Edits to a minibinder against a DUF86 domain-containing protein

The binder covered a mostly helical surface of a DUF86 domain-containing protein from Cyanophyceae, formed by stretches near the two ends of the target chain. Leucines, a valine and a proline lay there among charged and polar side chains. The binder, 65 residues long, met this surface with two helices and their connecting loop. All structures and changes in binding described here were computed, not measured.

Target sequence: MTHLDREIILRKLQVMLRNLGLLQRHSRASEQEFLENVEQQLIVERLLHLIIEAAIDINNHLLVSNSQPPSDTYFNSFIQVGRLGILPAELAQRLAPSAGLRNRLVHEYDDLNLVLVYQAIKFALAQYPQYVEAIQAHLAQK

Starting binder: SEQEKEKKHDREEIRELKGQIKIVEQIISDVDDDEEGGREFKKGFRAVKKVFEDQLEETKKELAQ

Co-folded model of the target and the binder:
Amino acid sequence: MTHLDREIILRKLQVMLRNLGLLQRHSRASEQEFLENVEQQLIVERLLHLIIEAAIDINNHLLVSNSQPPSDTYFNSFIQVGRLGILPAELAQRLAPSAGLRNRLVHEYDDLNLVLVYQAIKFALAQYPQYVEAIQAHLAQK
Amino acid sequence: SEQEKEKKHDREEIRELKGQIKIVEQIISDVDDDEEGGREFKKGFRAVKKVFEDQLEETKKELAQ
Repeated sequence: MTHLDREIILRKLQVMLRNLGLLQRHSRASEQEFLENVEQQLIVERLLHLIIEAAIDINNHLLVSNSQPPSDTYFNSFIQVGRLGILPAELAQRLAPSAGLRNRLVHEYDDLNLVLVYQAIKFALAQYPQYVEAIQAHLAQK
Repeated sequence: SEQEKEKKHDREEIRELKGQIKIVEQIISDVDDDEEGGREFKKGFRAVKKVFEDQLEETKKELAQ
């Protein structure tokens, strides 16, 4: 992996960390409070989108850096990075459904289930720090 | 020279790692142990902080050579 590739991935990890921090601040709302607060809904939707998109970008960058083609789907990008041993396989499997949420956040706003978005706050805060840890541990292995 | 290029990259990485560590420290400091899930959340980010700190120390050693 080149120095430029490492720098690109480190900057995307920083984006993920900043957005996870902001997302954590919004996790204190109850489900009822969230469903009644359109501004908070928009903020959380944007934060989840940015976190998941950064991870997908990192996944595909890592695949190319490991002589693999970029993944044909965002879902498979997590699975393939798991097969490379960069992510623990169980973590890769738990994160891969994030691709469906990201696609809905970009393409299907009117059909978005706000209860599922609310539940995704706690999911992301539990799982994406483990993603950041795994990616950084991989970068440290020169 | 190749040595000068490597030292430039090490300085850039040090700067980025310090920024990432500062962000993680702010995240941890915003959460009380007593709030719901607070201890588990902090544990996750402390693990993230550790991997960044370990890399920071390694890169500092490389730069000093």

Each candidate was built on, and compared with, the best design so far, called the template. Edits were always made in the binder.

1. The first candidate had glutamine in place of Ile23, a first-helix residue that lay against target Gln14, Leu17 and Arg18. Its predicted grip on the target was loosened, and the starting design remained the template. No reliable bound structure emerged, but a polar amide probably covered Leu17 less well than a hydrocarbon side chain.

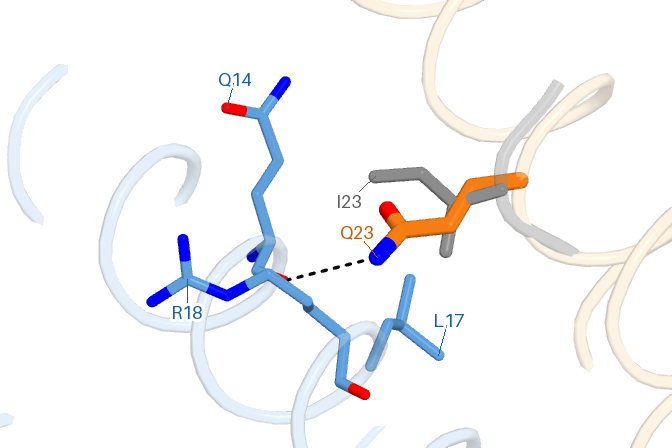
Glutamine in place of Ile23 near target Gln14, Leu17 and Arg18, with the old side chain gray, the new one orange and target residues blue. The close-ups each come from a single predicted structure, whose polar contacts are dashed; only those that persist from model to model count as bonds in the text.

2. Lysine was put in place of Glu13, which formed a salt bridge from the first helix to target Arg6 and touched target Leu10. Modelled binding moved downward, and the edit was dropped. The lysine's contacts could not be established, although reversing the charge presumably turned attraction to Arg6 into repulsion.

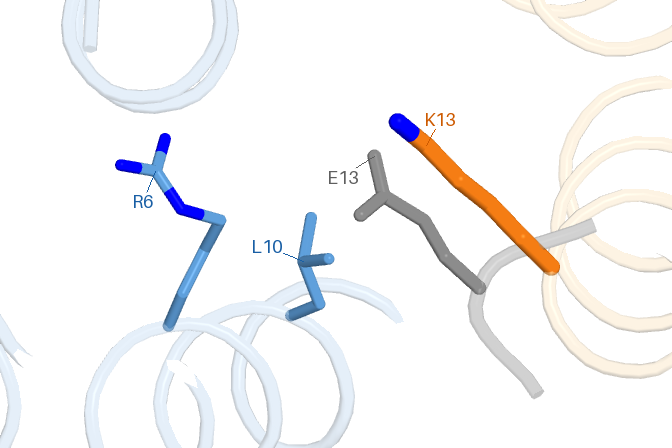
Lysine in place of Glu13, with target Arg6 and Leu10.

3. Arginine went in place of Gln55, a second-helix residue resting on target Ala140. In the prediction this looked like a worse binder than the template, and it was set aside. Its placement was uncertain, but the added positive charge may have been unwelcome near target Arg6 and Lys142.

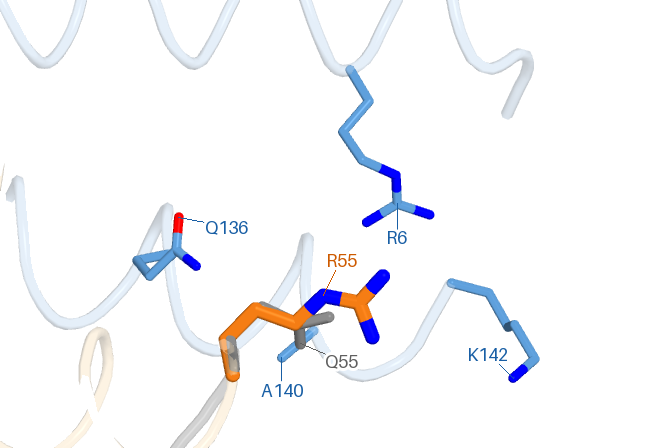
Arginine in place of Gln55, with target Arg6, Gln136, Ala140 and Lys142.

4. This candidate carried tryptophan in place of Val48, which fitted against target Pro129, Val132 and Glu133 from the second helix. The edit seemed to hurt predicted binding and was not kept. No dependable complex was obtained; the indole ring was plausibly too large for a space that suited valine.

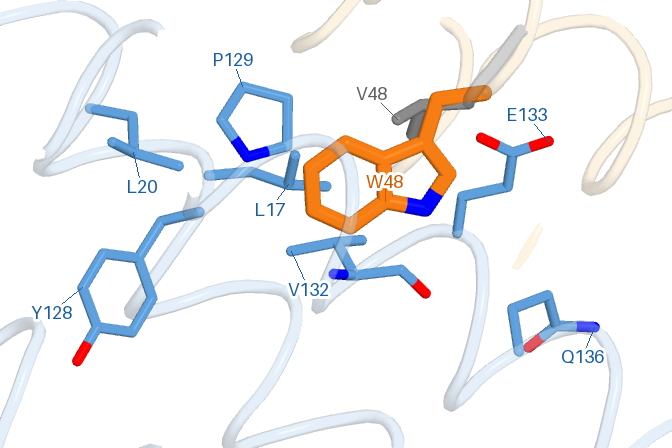
Tryptophan in place of Val48, overlaid on the earlier design's pose, with target residues including Pro129, Val132 and Glu133.

5. Two first-helix edits came together: aspartate in place of Glu16, which formed a salt bridge with target Arg11, and phenylalanine in place of Ile27, which sat over target Gly21. The candidate was predicted to perform worse than the template, which stayed. Its contacts were unresolved, and the shorter acid, the bulkier ring or both could have been responsible.

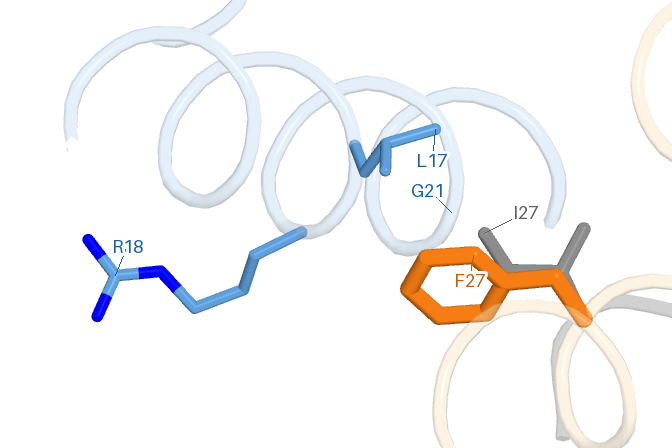
Phenylalanine in place of Ile27, with target Leu17, Arg18 and Gly21.

6. Leucine in place of Ile27, the residue over target Gly21, was assessed alone. The computed verdict was a large loss, and the edit was discarded. No trustworthy structure was available to explain so large an effect. Glycine lets a neighbouring helix approach closely, so even a shift in side-chain branching may have spoiled the fit.

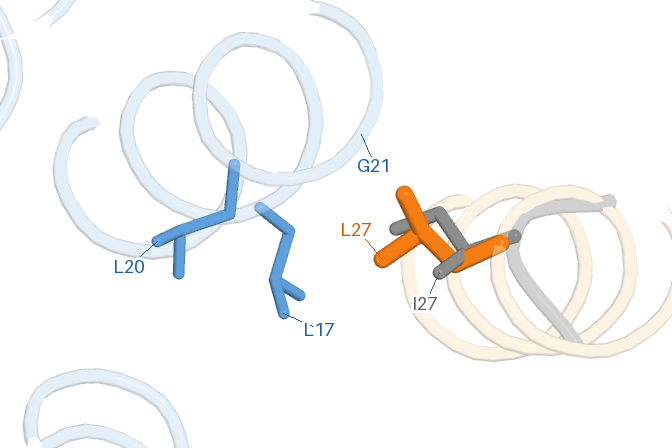
Leucine in place of Ile27, with target Leu17, Leu20 and Gly21.

7. The first helix received isoleucine in place of Glu12, whose negative charge lay close to that of target Glu7. The predicted grip tightened, and this candidate became the template. Ile12 rested against Glu7, and binder His9 gained a hydrogen bond to the same residue. Relief of charge repulsion was the likely reason, perhaps aided by the new contacts.

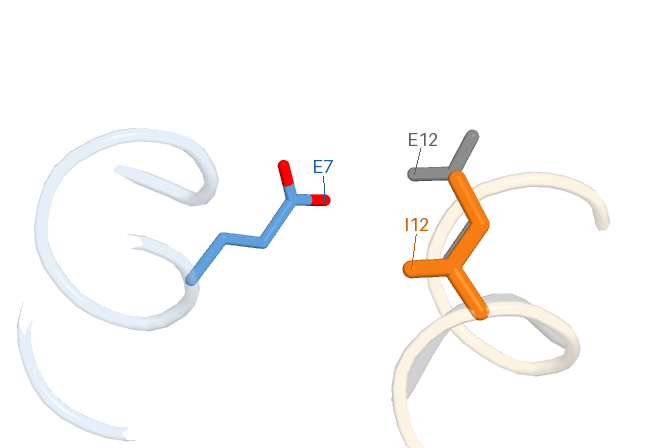
Isoleucine in place of Glu12, with target Glu7.

8. Threonine was tried in place of Glu6, which hydrogen-bonded to target His3 from early in the first helix. Modelled binding moved neither up nor down appreciably, so the template kept Glu6. Threonine made no lasting contact with the target, suggesting that the hydrogen bond contributed little.

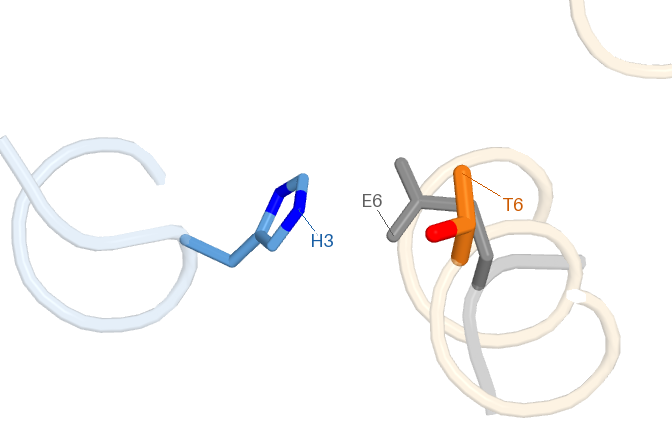
Threonine in place of Glu6, with target His3.

9. Arginine was introduced in place of Ala47, a second-helix residue that only grazed target Glu133. The candidate looked like a far better binder in the prediction and became the template. Arg47 lay along Glu133 and formed a salt bridge with it. The long, positive side chain apparently engaged an acid that alanine could hardly reach.

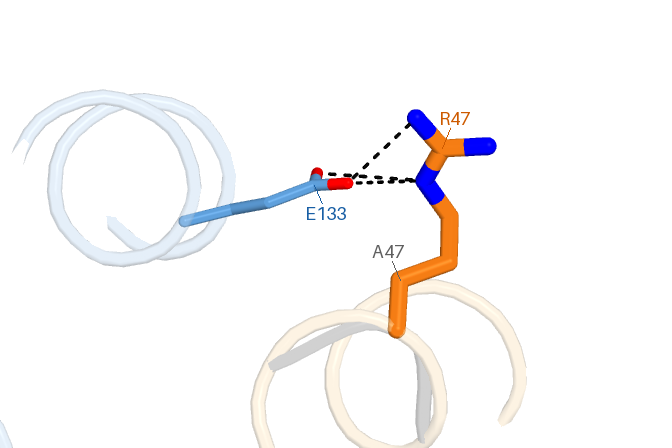
Arginine in place of Ala47, with target Glu133.

10. The loop received isoleucine in place of Val31, which touched target Gln24. The edit seemed to help predicted binding and was carried forward. Ile31 kept that contact, binder Glu35 gained a hydrogen bond to target Ser27, and binder Glu36 and Phe41 met target Lys122, with Phe41 leaving Gln24. The larger side chain may have settled the loop into a more favorable position.

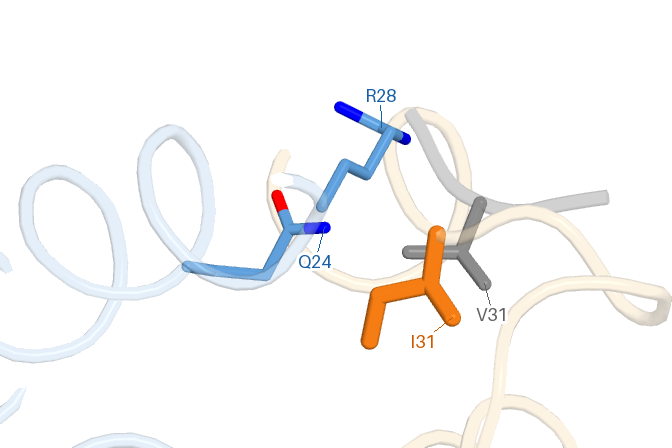
Isoleucine in place of Val31, with target Gln24 and Arg28.

11. Leucine went in place of Glu6, the hydrogen-bond partner of target His3. The candidate was predicted to perform on par with the template and was not adopted. Leu6 leaned on His3 without a hydrogen bond, again suggesting that the chemistry at this position mattered little.

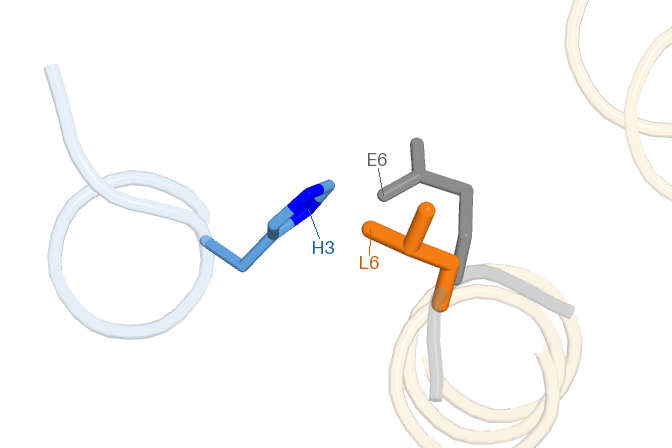
Leucine in place of Glu6, with target His3.

12. Histidine was assessed in place of Val51, which nestled against target Glu133 and Gln136 from the second helix. The computed verdict was a large loss, and valine stayed. His51 kept both contacts and added a hydrogen bond to Glu133, so the contacts did not explain the result. Crowding or the cost of burying a polar ring may have outweighed the new bond.

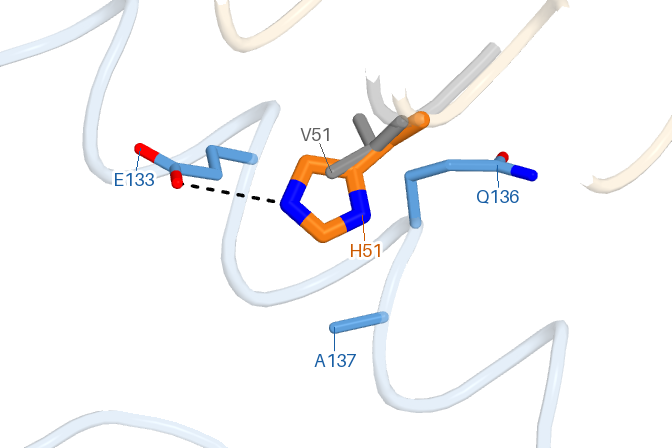
Histidine in place of Val51, with target Glu133, Gln136 and Ala137.

13. The first helix was altered by leucines in place of Glu16 and Gln20. Glu16 had formed a salt bridge with target Arg11, while Gln20 had hydrogen-bonded to the backbone of target Leu10 and touched target Gln14 and Leu17. The predicted grip tightened, and both edits entered the template. Binder Leu16 lay against target Glu7, Leu10 and Arg11, and binder Leu20 against target Leu10, Leu13 and Gln14. Binder Phe52 also reached Leu13, while binder Gln55 drew back from target Ala140. Broader nonpolar packing probably outweighed the lost polar bonds, though neither edit could be credited alone.

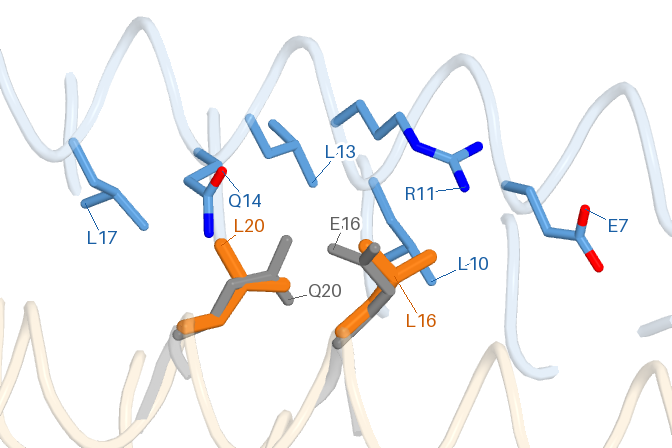
Leucines in place of Glu16 and Gln20, with target Glu7, Leu10, Arg11, Leu13, Gln14 and Leu17.

14. This candidate combined lysine in place of Ile12, which rested on target Glu7, with glutamate in place of Gln55, which now only brushed target Arg6, Gln136 and Ala140. Modelled binding stayed about level, and the template was unchanged. Lys12 formed a salt bridge with Glu7, and Glu55 formed one with Arg6 while contacting Ala140, but binder His9 lost its hydrogen bond to Glu7. The ion pairs may have gained little over contact with water, or the edits may have offset each other.

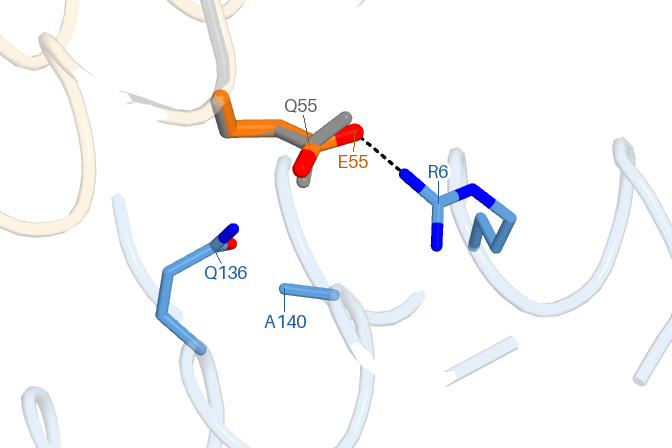
Glutamate in place of Gln55, with target Arg6, Gln136 and Ala140.

15. The second helix received threonine in place of Gln55, which skimmed target Arg6, Gln136 and Ala140, and tyrosine in place of Glu62, the salt-bridge partner of target Lys142. In the prediction this looked like neither a better nor a worse binder, and the template stood. Thr55 hydrogen-bonded to Gln136 and touched Ala140, and binder Val51 reached target Ala137, whereas Tyr62 scarcely met Lys142. The new contacts may have balanced the lost salt bridge.

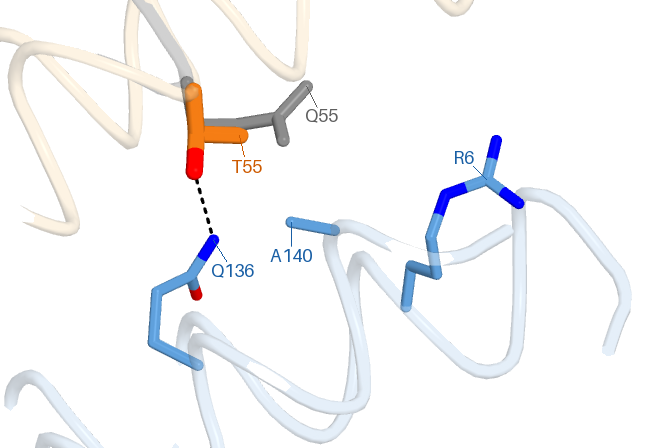
Threonine in place of Gln55, with target Arg6, Gln136 and Ala140.

16. Asparagine in place of Glu6 was paired with serine in place of His9, also in the first helix. Both old residues contacted target His3, and His9 hydrogen-bonded to target Glu7. The edits seemed to do little to predicted binding and were not kept. Asn6 hydrogen-bonded to His3 and Ser9 still touched it, but the bond to Glu7 was gone. This end of the helix appeared tolerant of smaller polar residues.

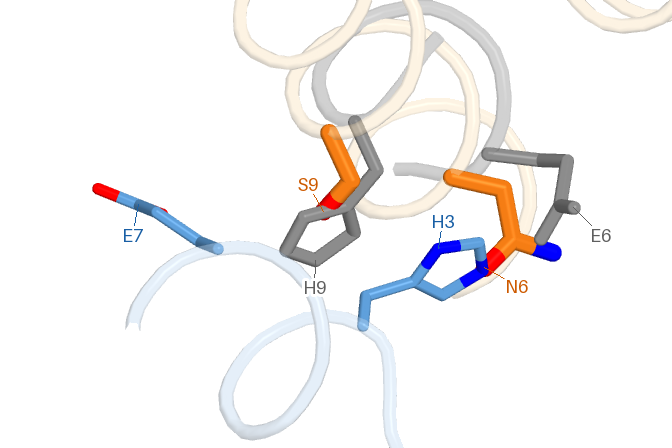
Asparagine in place of Glu6 and serine in place of His9, with target His3 and Glu7.

17. Leucine was put in place of Ile23, which lay against target Gln14, Leu17 and Arg18. The candidate was expected to perform about as well as the template, which was retained. Leu23 contacted Leu17 and Arg18 but not Gln14, and binder Leu20 lost contact with target Leu13. Together with the glutamine result, this suggested that position 23 depended more on nonpolar character than on exact shape.

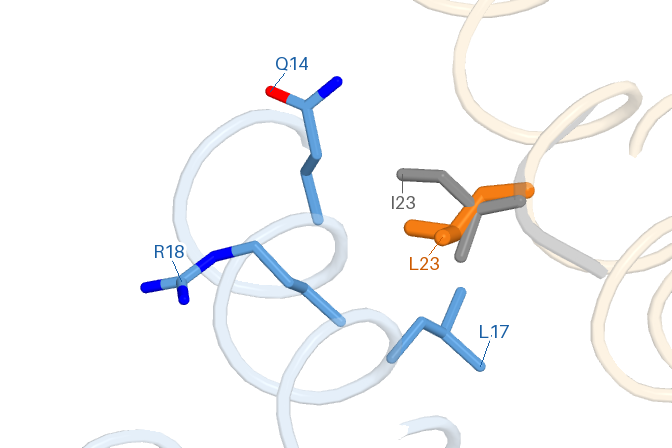
Leucine in place of Ile23, with target Gln14, Leu17 and Arg18.

The best design overall was candidate 13, predicted to bind far better than the start, with a confidently modelled interface. It carried isoleucines in place of Glu12 and Val31, leucines in place of Glu16 and Gln20, and arginine in place of Ala47.

Final binder: SEQEKEKKHDRIEIRLLKGLIKIVEQIISDIDDDEEGGREFKKGFRRVKKVFEDQLEETKKELAQ

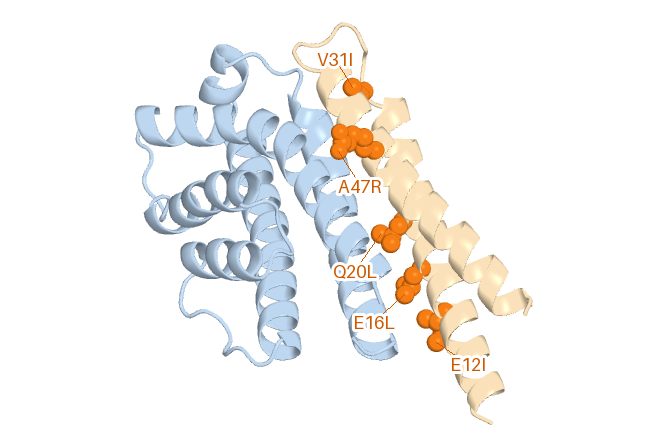
The whole final complex, with the target pale blue, the binder pale orange and side chains that differ from the start as orange spheres.

The predictions favored a binder with a closely fitted nonpolar centre. On the first helix, this meant leucines at 16 and 20, tested as a pair, around target Leu10, isoleucine or leucine at 23 over target Leu17, and isoleucine at 27 over target Gly21. Isoleucine was preferred to valine at loop position 31, and compact valines suited 48 and 51 on the second helix. Binder Val24, Phe41, Phe45 and Phe52 completed the modelled core but were never varied.

Around that centre, the predictions favored complementary charge: arginine at 47 facing target Glu133, glutamate at 13 facing target Arg6, and a non-acidic residue at 12 beside target Glu7. Binder position 6 was tolerant, as 9 and 62 appeared to be in paired edits, and extra hydrogen bonds or salt bridges did not reliably improve computed binding. The predictions disfavored positive charge at 13 or 55, a polar amide at 23, altered shape at 27, and bulky rings at 48 or 51.